# Minibinder design review: YbaK/aminoacyl-tRNA synthetase-associated domain-containing protein

The target was a bacterial YbaK/aminoacyl-tRNA synthetase-associated domain-containing protein.

Target sequence: MSDPSTALFDYLENLGIKTSTHAHVPLFTVEDSQKLRGDLPGLHSKNLFVKDKKDALWLVVAEENTEIRMNHLHKTLGCARLSFGKPELLLETLGVIPGSVTPFALINDHARKVNFALDSKLAKGDILNFHPLRNDRTTTIQSDDLLRFITSLGYEIRIVDFDEEIGSF

Starting binder sequence: MKTKEEKVEEFLSELEFGLSQMTGKDLVNFMRDTAEEKGMNLADVVKMTYEKVDEHDKKLVEKYFPKQLNQ

In silico complex, binder last:
């Protein structure tokens, strides 16, 4: 069992989803990714695994430069006040460690415990980049194909315009 | 009511996990919001964060919180 991405790529192939995967040094933070990933076309993300005070779990996927205010996020999502989840819960629920959080990890959420929110900038984008369950690779996927992947797993996708929340009204 | 020690432990746990997921202004906002919401001294939050982050984020903390670092 040497490659955690194998089942993911098999699943994507069975859906007819084309991807490209690029190797790089292991990346542990969003800032590491910005410096070290090389020149890839498309948008990049930050991926927040959070839990509200009622124990609802969320994966919030935003464009890497989108500003997120943790103390306002619960109003946007319509849930109780949020905090970052713990690494143990992340591993148990999504099968990844910190630094490898990705919407692809929803394939490991067999109980469908996690609620999913996606930045409108990514949903409107063309080419998106995410880790394929390992932090030394980046997989390029079309935005519409990401949405197909997520809905095929049985999730509803909450599309969020984070720029309107920063007081652009 | 949580003790100061419980608030610090909770903060450090959230920070450690959240650093892999936050960028730039997210970290600045997280420090301010956490201090306010948990009733913690901002200078304490800033100093604890400074000790945990890499050199890039240290420069960010120095830029936005120079007074808190010197308290």
């Amino acid at each position: 069992m040497s490659d955690p991405s194998t089942a993911l790529f098999d699943y994507l192939e069975n859906l007819g989803i084309k991807t490209s995967t690029h190797a790089h040094v292991p990346l542990f933070t969003v800032e590491d990714s910005q410096k070290l990933r090389g020149d890839l076309p498309g948008l990049h993300s930050k991926n927040l695994f959070v839990k509200d005070k009622k124990d609802a779990l969320w994966l919030v996927v935003a464009e890497e430069n989108t500003e997120i205010r943790m103390n306002h996020l619960h109003k946007t999502l319509g849930c109780a006040r949020l905090s970052f989840g713990k690494p143990e819960l992340l591993l148990e629920t999504l099968g990844v460690i910190p630094g490898s959080v990705t919407p692809f990890a929803l394939i490991n959420d067999h109980a469908r415990k996690v609620n999913f929110a996606l930045d409108s900038k990514l949903a409107k984008g063309d080419i998106l980049n995410f880790h394929p369950l390992r932090n030394d690779r980046t997989t390029t996927i079309q935005s519409d194909d990401l949405l197909r992947f997520i809905t095929s797993l049985g999730y509803e996708i909450r599309i969020v315009d984070f720029d309107e929340e920063i007081g652009s009204f | 009511m949580k003790t100061k020690e419980e608030k610090v432990e909770e903060f450090l746990s959230e920070l450690e996990f959240g650093l892999s997921q936050m960028t730039g202004k997210d970290l600045v906002n997280f420090m301010r919001d956490t201090a306010e919401e948990k009733g913690m001294n901002l200078a304490d939050v800033v100093k604890m964060t400074y000790e945990k982050v890499d050199e890039h984020d240290k420069k960010l903390v120095e830029k936005y919180f120079p007074k808190q670092l010197n308290q």

All structures and binding effects described here were computed predictions rather than measurements.

## 1. Q21->L

The Q21->L variant was predicted to bind far less strongly than the starting design, which remained the running best. In binder helix 1, Q21 had rested against target N47, L48 and F84 and hydrogen-bonded to the F49 backbone. The variant could not be placed reliably. Leucine is shorter and cannot donate a side-chain hydrogen bond, so greasiness alone was probably insufficient here.

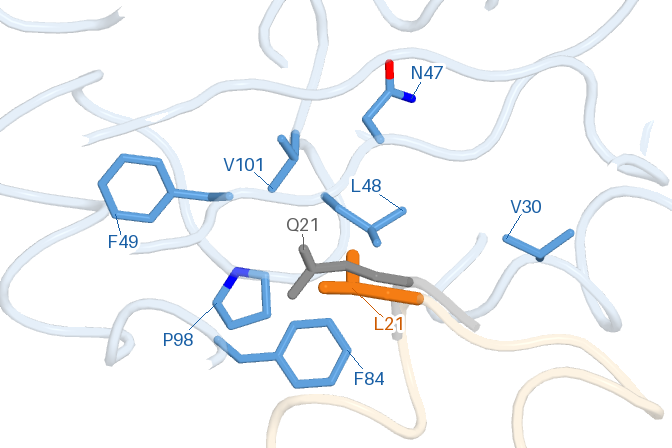
Q21->L, with the old side chain gray, the new one orange, and target residues including N47, L48, F49 and F84 blue. Each close-up shows one of several predicted models, with close polar atoms joined by dashes; the discussion ignores those that don't recur across predictions.

## 2. Q21->N

The swap Q21->N lowered predicted affinity and was dropped. Its binding geometry was uncertain. Asparagine retained the amide on a chain one carbon shorter, suggesting that position 21 needed enough length to reach the target backbone.

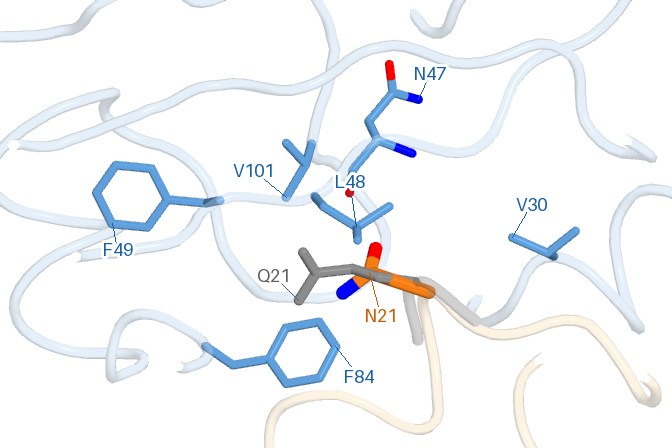
Q21->N near target N47, L48, F49 and F84.

## 3. G18->W + N29->Q

With G18->W + N29->Q in place, the binder was predicted to fall far short of the running best. Binder G18 had only grazed target F84, while N29, in binder helix 2, had hydrogen-bonded to target E67 and leaned on R69. No dependable pose emerged. Tryptophan may have crowded the space beside target F84, but neither swap was tested alone.

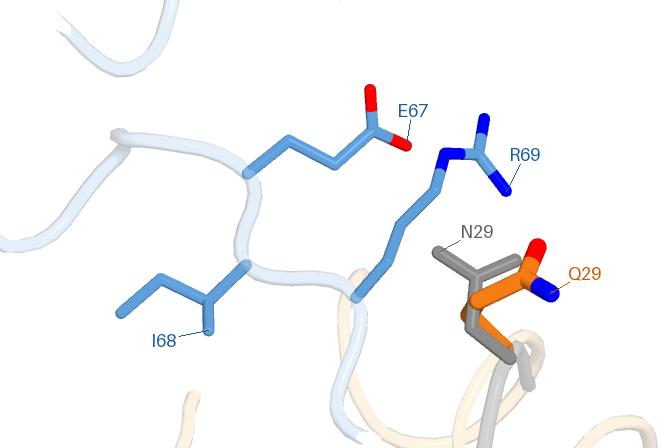
N29->Q beside target E67, I68 and R69.

## 4. E14->L

The E14->L variant bound less strongly than the running best in the prediction. Binder E14, in helix 1, had lain against target S83. Leucine may have been a poorer neighbor for that polar residue, although the modelled complex was too uncertain to show this.

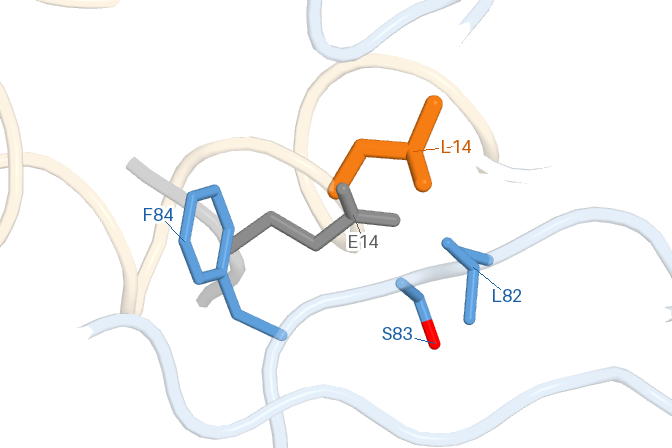
E14->L near target L82, S83 and F84.

## 5. M22->V

After M22->V, predicted affinity held about steady, and the swap was not kept. In the loop following binder helix 1, methionine had touched target F84, whereas valine touched both L48 and F84. Elsewhere, binder F17 lost contact with target F49, and binder T23 lost its hydrogen bond to target K46. The gain and losses may have cancelled.

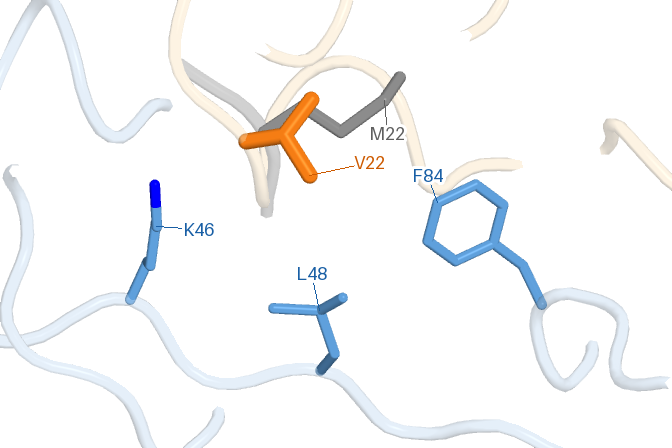
M22->V with target K46, L48 and F84.

## 6. F17->I + M22->L

Carrying F17->I + M22->L, the binder was predicted to outperform the running best by a wide margin and replaced it. Binder F17, in helix 1, had spread across target F49, F84, G85, K86, P87, L90 and P98; isoleucine touched just F84 and K86. Binder L22 maintained methionine's contact with target F84.

Binder D26 gained packing against target I68, while binder S20 left target P98 and binder T23 lost its hydrogen bond to target K46. These mostly reduced contacts did not explain the improvement, and neither swap could be credited separately at this stage.

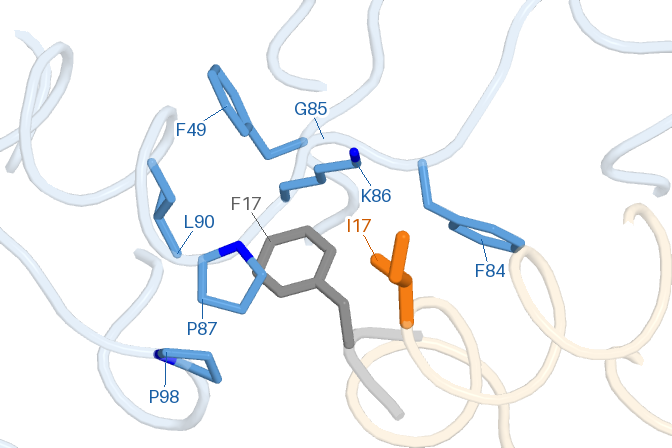
F17->I among target F49, F84, K86, P87, L90 and P98.

## 7. D33->L

The D33->L design was computed to bind much more weakly than the running best. Binder D33, in helix 2, had formed a salt bridge with target R69 and touched N71. Leucine kept only the N71 contact, and binder N29 also parted from target R69. A negative charge facing that arginine therefore appeared important.

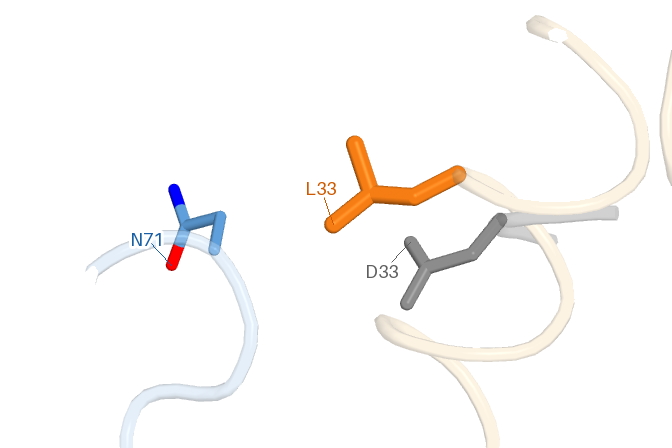
D33->L near target N71, with the old binder overlaid on the new pose.

## 8. I17->K

The swap I17->K left predicted affinity essentially unchanged, so isoleucine stayed. Lysine preserved the packing against target F84 and K86 and added a hydrogen bond to the F84 backbone, while binder F30 lost contact with target F84. Lysine's hydrocarbon stem plausibly stood in for isoleucine.

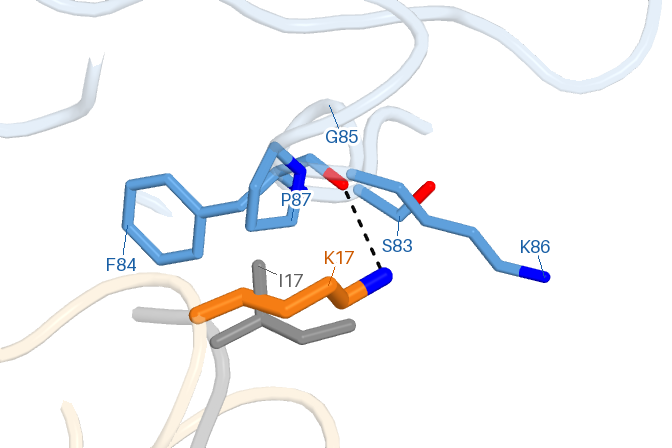
I17->K beside target F84, G85 and K86.

## 9. L22->M + D26->E

With L22->M + D26->E, the binder underperformed the running best in the prediction. Binder D26, in helix 2, had made a salt bridge with target K46, packed against I68 and hydrogen-bonded to its backbone. Glutamate retained all of these. Binder M22 still met target F84, and binder I17 gained target P87. The contacts offered no clear cause; both replacements were more flexible and may have been costlier to hold in place.

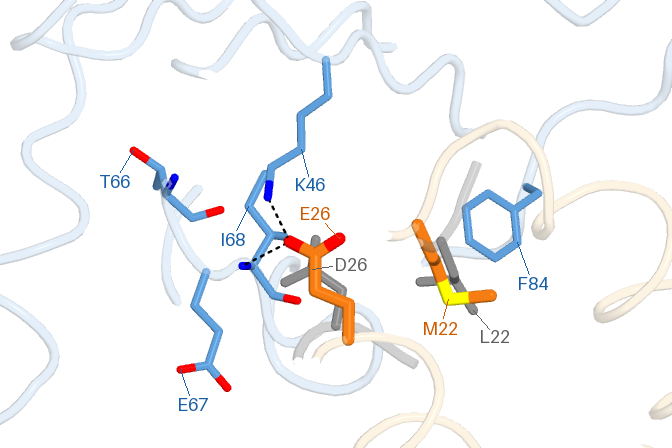
L22->M + D26->E with target K46, I68 and F84.

## 10. D57->N

The D57->N variant was expected to bind less strongly than the running best. In the starting design, this helix 4 aspartate had sat near the like-charged target E31, but in the running best it had no persistent partner. Asparagine found none either, although binder L60 gained contact with target F28. The contacts left the decline unexplained.

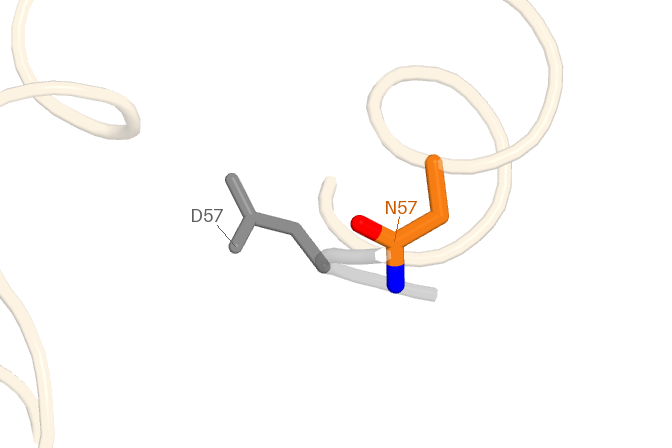
D57->N, with the old binder overlaid on the new pose and no target residue close enough to draw.

## 11. N29->R

The swap N29->R raised predicted affinity and gave a new running best. Asparagine's hydrogen bond to target E67 became a salt bridge. Arginine also reached the target's C-terminal tail, lying against I166 and F169 and hydrogen-bonding to the backbones of I166, G167 and S168.

Binder K25 gained its own salt bridge with target E67, and binder K25 and V28 both met target F169. Arginine's length and hydrogen-bond donors apparently outweighed its closeness to the positively charged target R69.

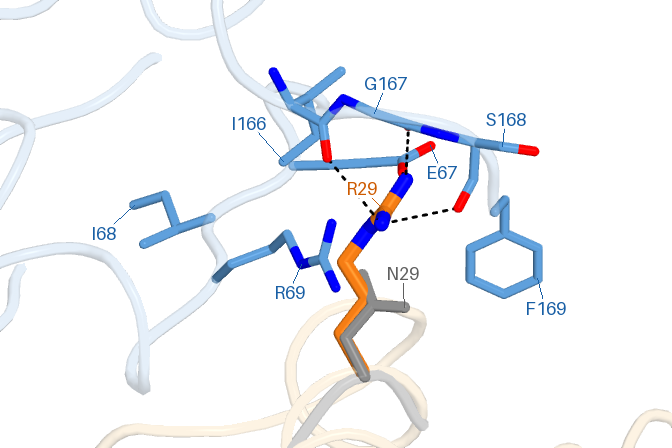
N29->R with target E67, R69 and I166 through F169.

## 12. F30->E + D33->T

With F30->E + D33->T in place, predicted binding fell far below that of the running best. Binder F30, in helix 2, had nestled against target M70, N71 and F84, and binder D33 had paired with target R69. The variant had no trustworthy pose. Placing a charge against a largely nonpolar patch, removing the salt bridge, or both could have been responsible.

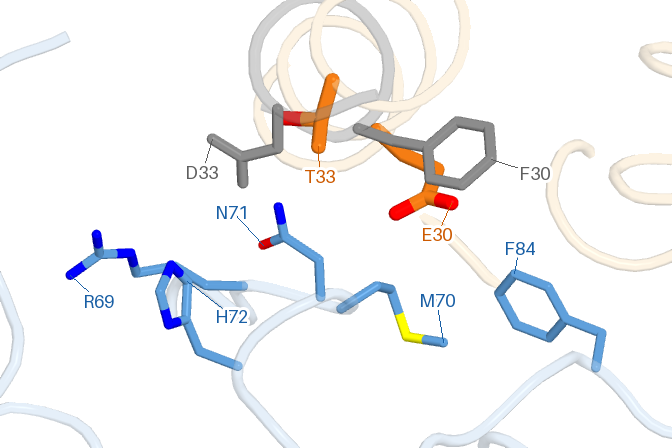
F30->E + D33->T near target R69, M70, N71 and F84.

## 13. R29->Q + E37->V

The R29->Q + E37->V design was predicted to bind far less strongly than the running best. Glutamine touched only target R69, giving up E67 and the tail, and binder K25 and V28 lost target F169. In binder helix 2, E37 had hydrogen-bonded to target N71 and formed a salt bridge with R81; valine made no lasting contact. Either set of losses could have driven the decline.

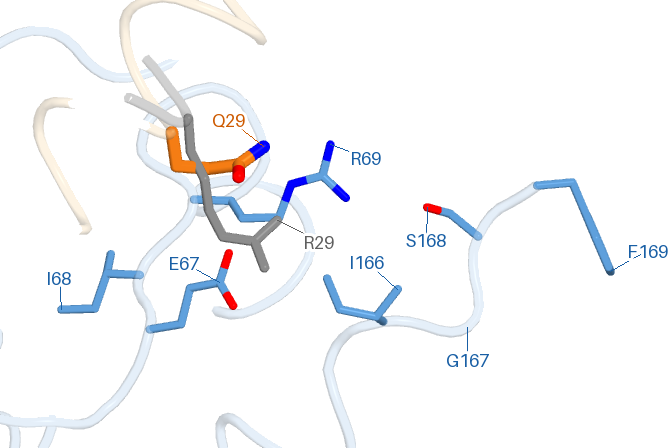
R29->Q with target E67, R69 and I166 through F169.

## 14. S20->T + Q21->W

Through S20->T + Q21->W, predicted affinity rose, and both swaps were carried forward. Binder T20 touched target P98, as serine had. Binder Q21 had contacted target L48 and F84 and bonded to the F49 backbone. Tryptophan covered target N47, L48, F49, F84, L90 and V101 and bonded to the G85 backbone instead.

Its large ring offered reach, nonpolar surface and a hydrogen-bond donor, a combination that leucine and asparagine lacked. That was a plausible source of the gain, although no design separated the two swaps.

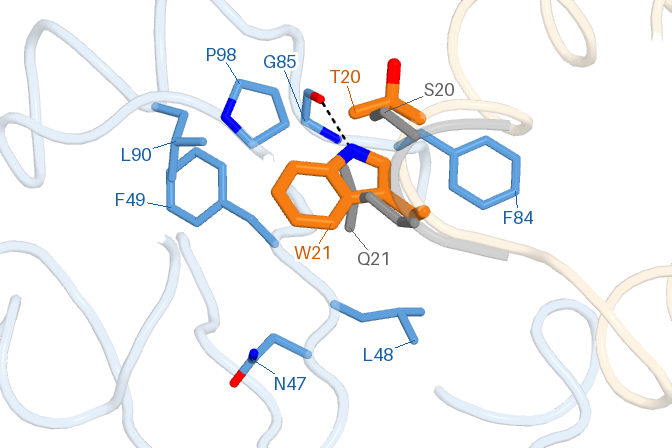
S20->T + Q21->W among target N47, L48, F49, F84, G85, L90 and P98.

## 15. L22->M + E37->Q

Bearing L22->M + E37->Q, the binder was predicted to underperform the running best. Binder L22 had sat against target L48 and F84, whereas methionine merely brushed E31. Binder Q37 lost the salt bridge to target R81 and the hydrogen bond to N71.

Helix 1 contacts also shifted: binder W21 lost target N47 and F49, binder I17 traded target K86 for P87, and binder T20 gained target G99 and a backbone hydrogen bond with V30. Poorer packing and the missing charge were both possible causes.

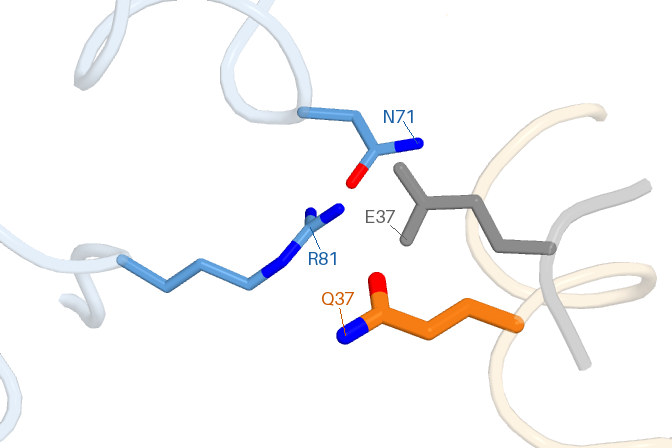
E37->Q beside target N71 and R81.

## 16. I17->V + D33->Q

The I17->V + D33->Q variant was modelled as binding much more weakly than the running best. Valine kept isoleucine's contacts with target F84 and K86, but glutamine lost the salt bridge and only skimmed target R69, M70 and N71. Binder K25 also disengaged from target E67, and binder D26 stopped packing against target I68. The resemblance to D33->L pointed toward the lost charge, without clearing valine.

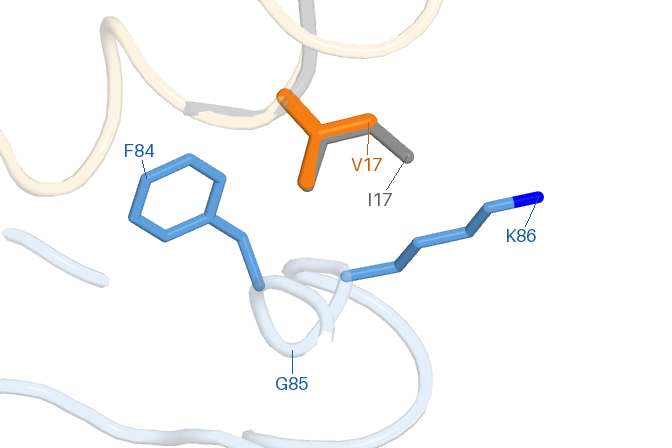
I17->V near target F84, G85 and K86.

## 17. H56->F

The swap H56->F sharply lowered predicted affinity and was not kept. Binder H56, in helix 4, had rested against target E31 and hydrogen-bonded to it. Phenylalanine, unable to make that bond, held no stable contact. Binder K25 lost its salt bridge to target E67, and binder K25 and V28 lost target F169. New contacts from binder F30 to target N71 and binder Y64 to target F28 apparently did not compensate.

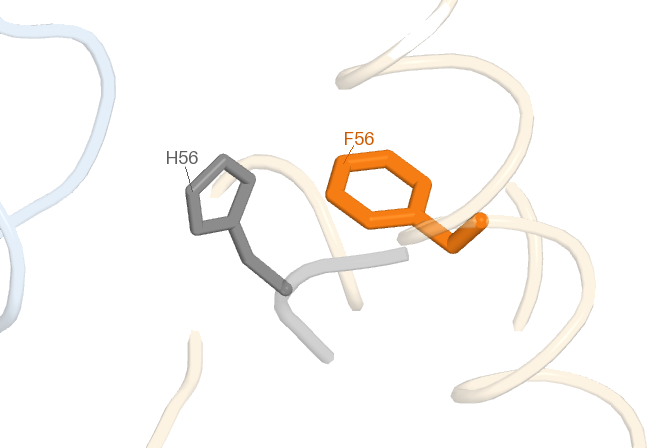
H56->F, with the old binder overlaid on the new pose and no target residue within drawing range.

## The best design and what the predictions favored

Design 14 was the best overall, combining F17->I + S20->T + Q21->W + M22->L + N29->R. It was predicted to bind far more strongly than the start, with a confidently modelled interface.

Final binder sequence: MKTKEEKVEEFLSELEIGLTWLTGKDLVRFMRDTAEEKGMNLADVVKMTYEKVDEHDKKLVEKYFPKQLNQ

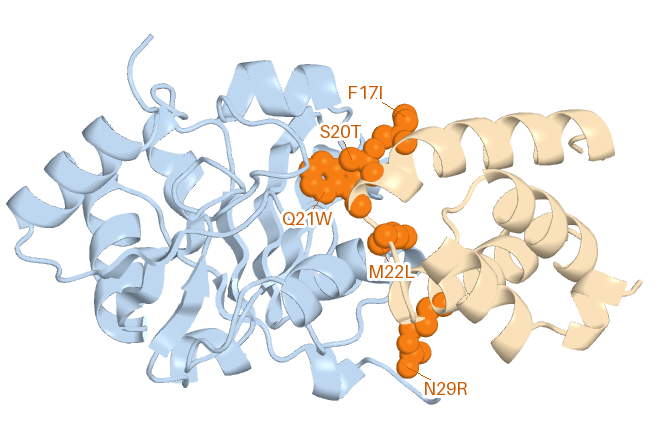
The final complex, with the target pale blue, the binder pale orange, and side chains that differ from the start as orange spheres.

The predictions favored a nonpolar cluster around target F84, built from binder I17, W21, L22 and F30. Position 21 did best with a large ring bearing a hydrogen-bond donor, tested alongside T20. Position 17 accepted lysine as well as isoleucine, while both paired designs that restored M22 fared worse.

Around that cluster, they favored complementary charges along binder helix 2. Acidic D26, D33 and E37 faced target K46, R69 and R81, respectively. Basic binder K25 and R29 faced target E67, with arginine also reaching the target's tail. From helix 4, binder H56 supplied a hydrogen bond to target E31.

The predictions argued most directly against shorter side chains at binder position 21, removing the charge at 33, and phenylalanine at 56. E14->L and D57->N were also disfavored, for less clear reasons. Paired swaps added caution about bulk at 18, a longer acid at 26, glutamine at 29, an acid at 30 and a neutral residue at 37.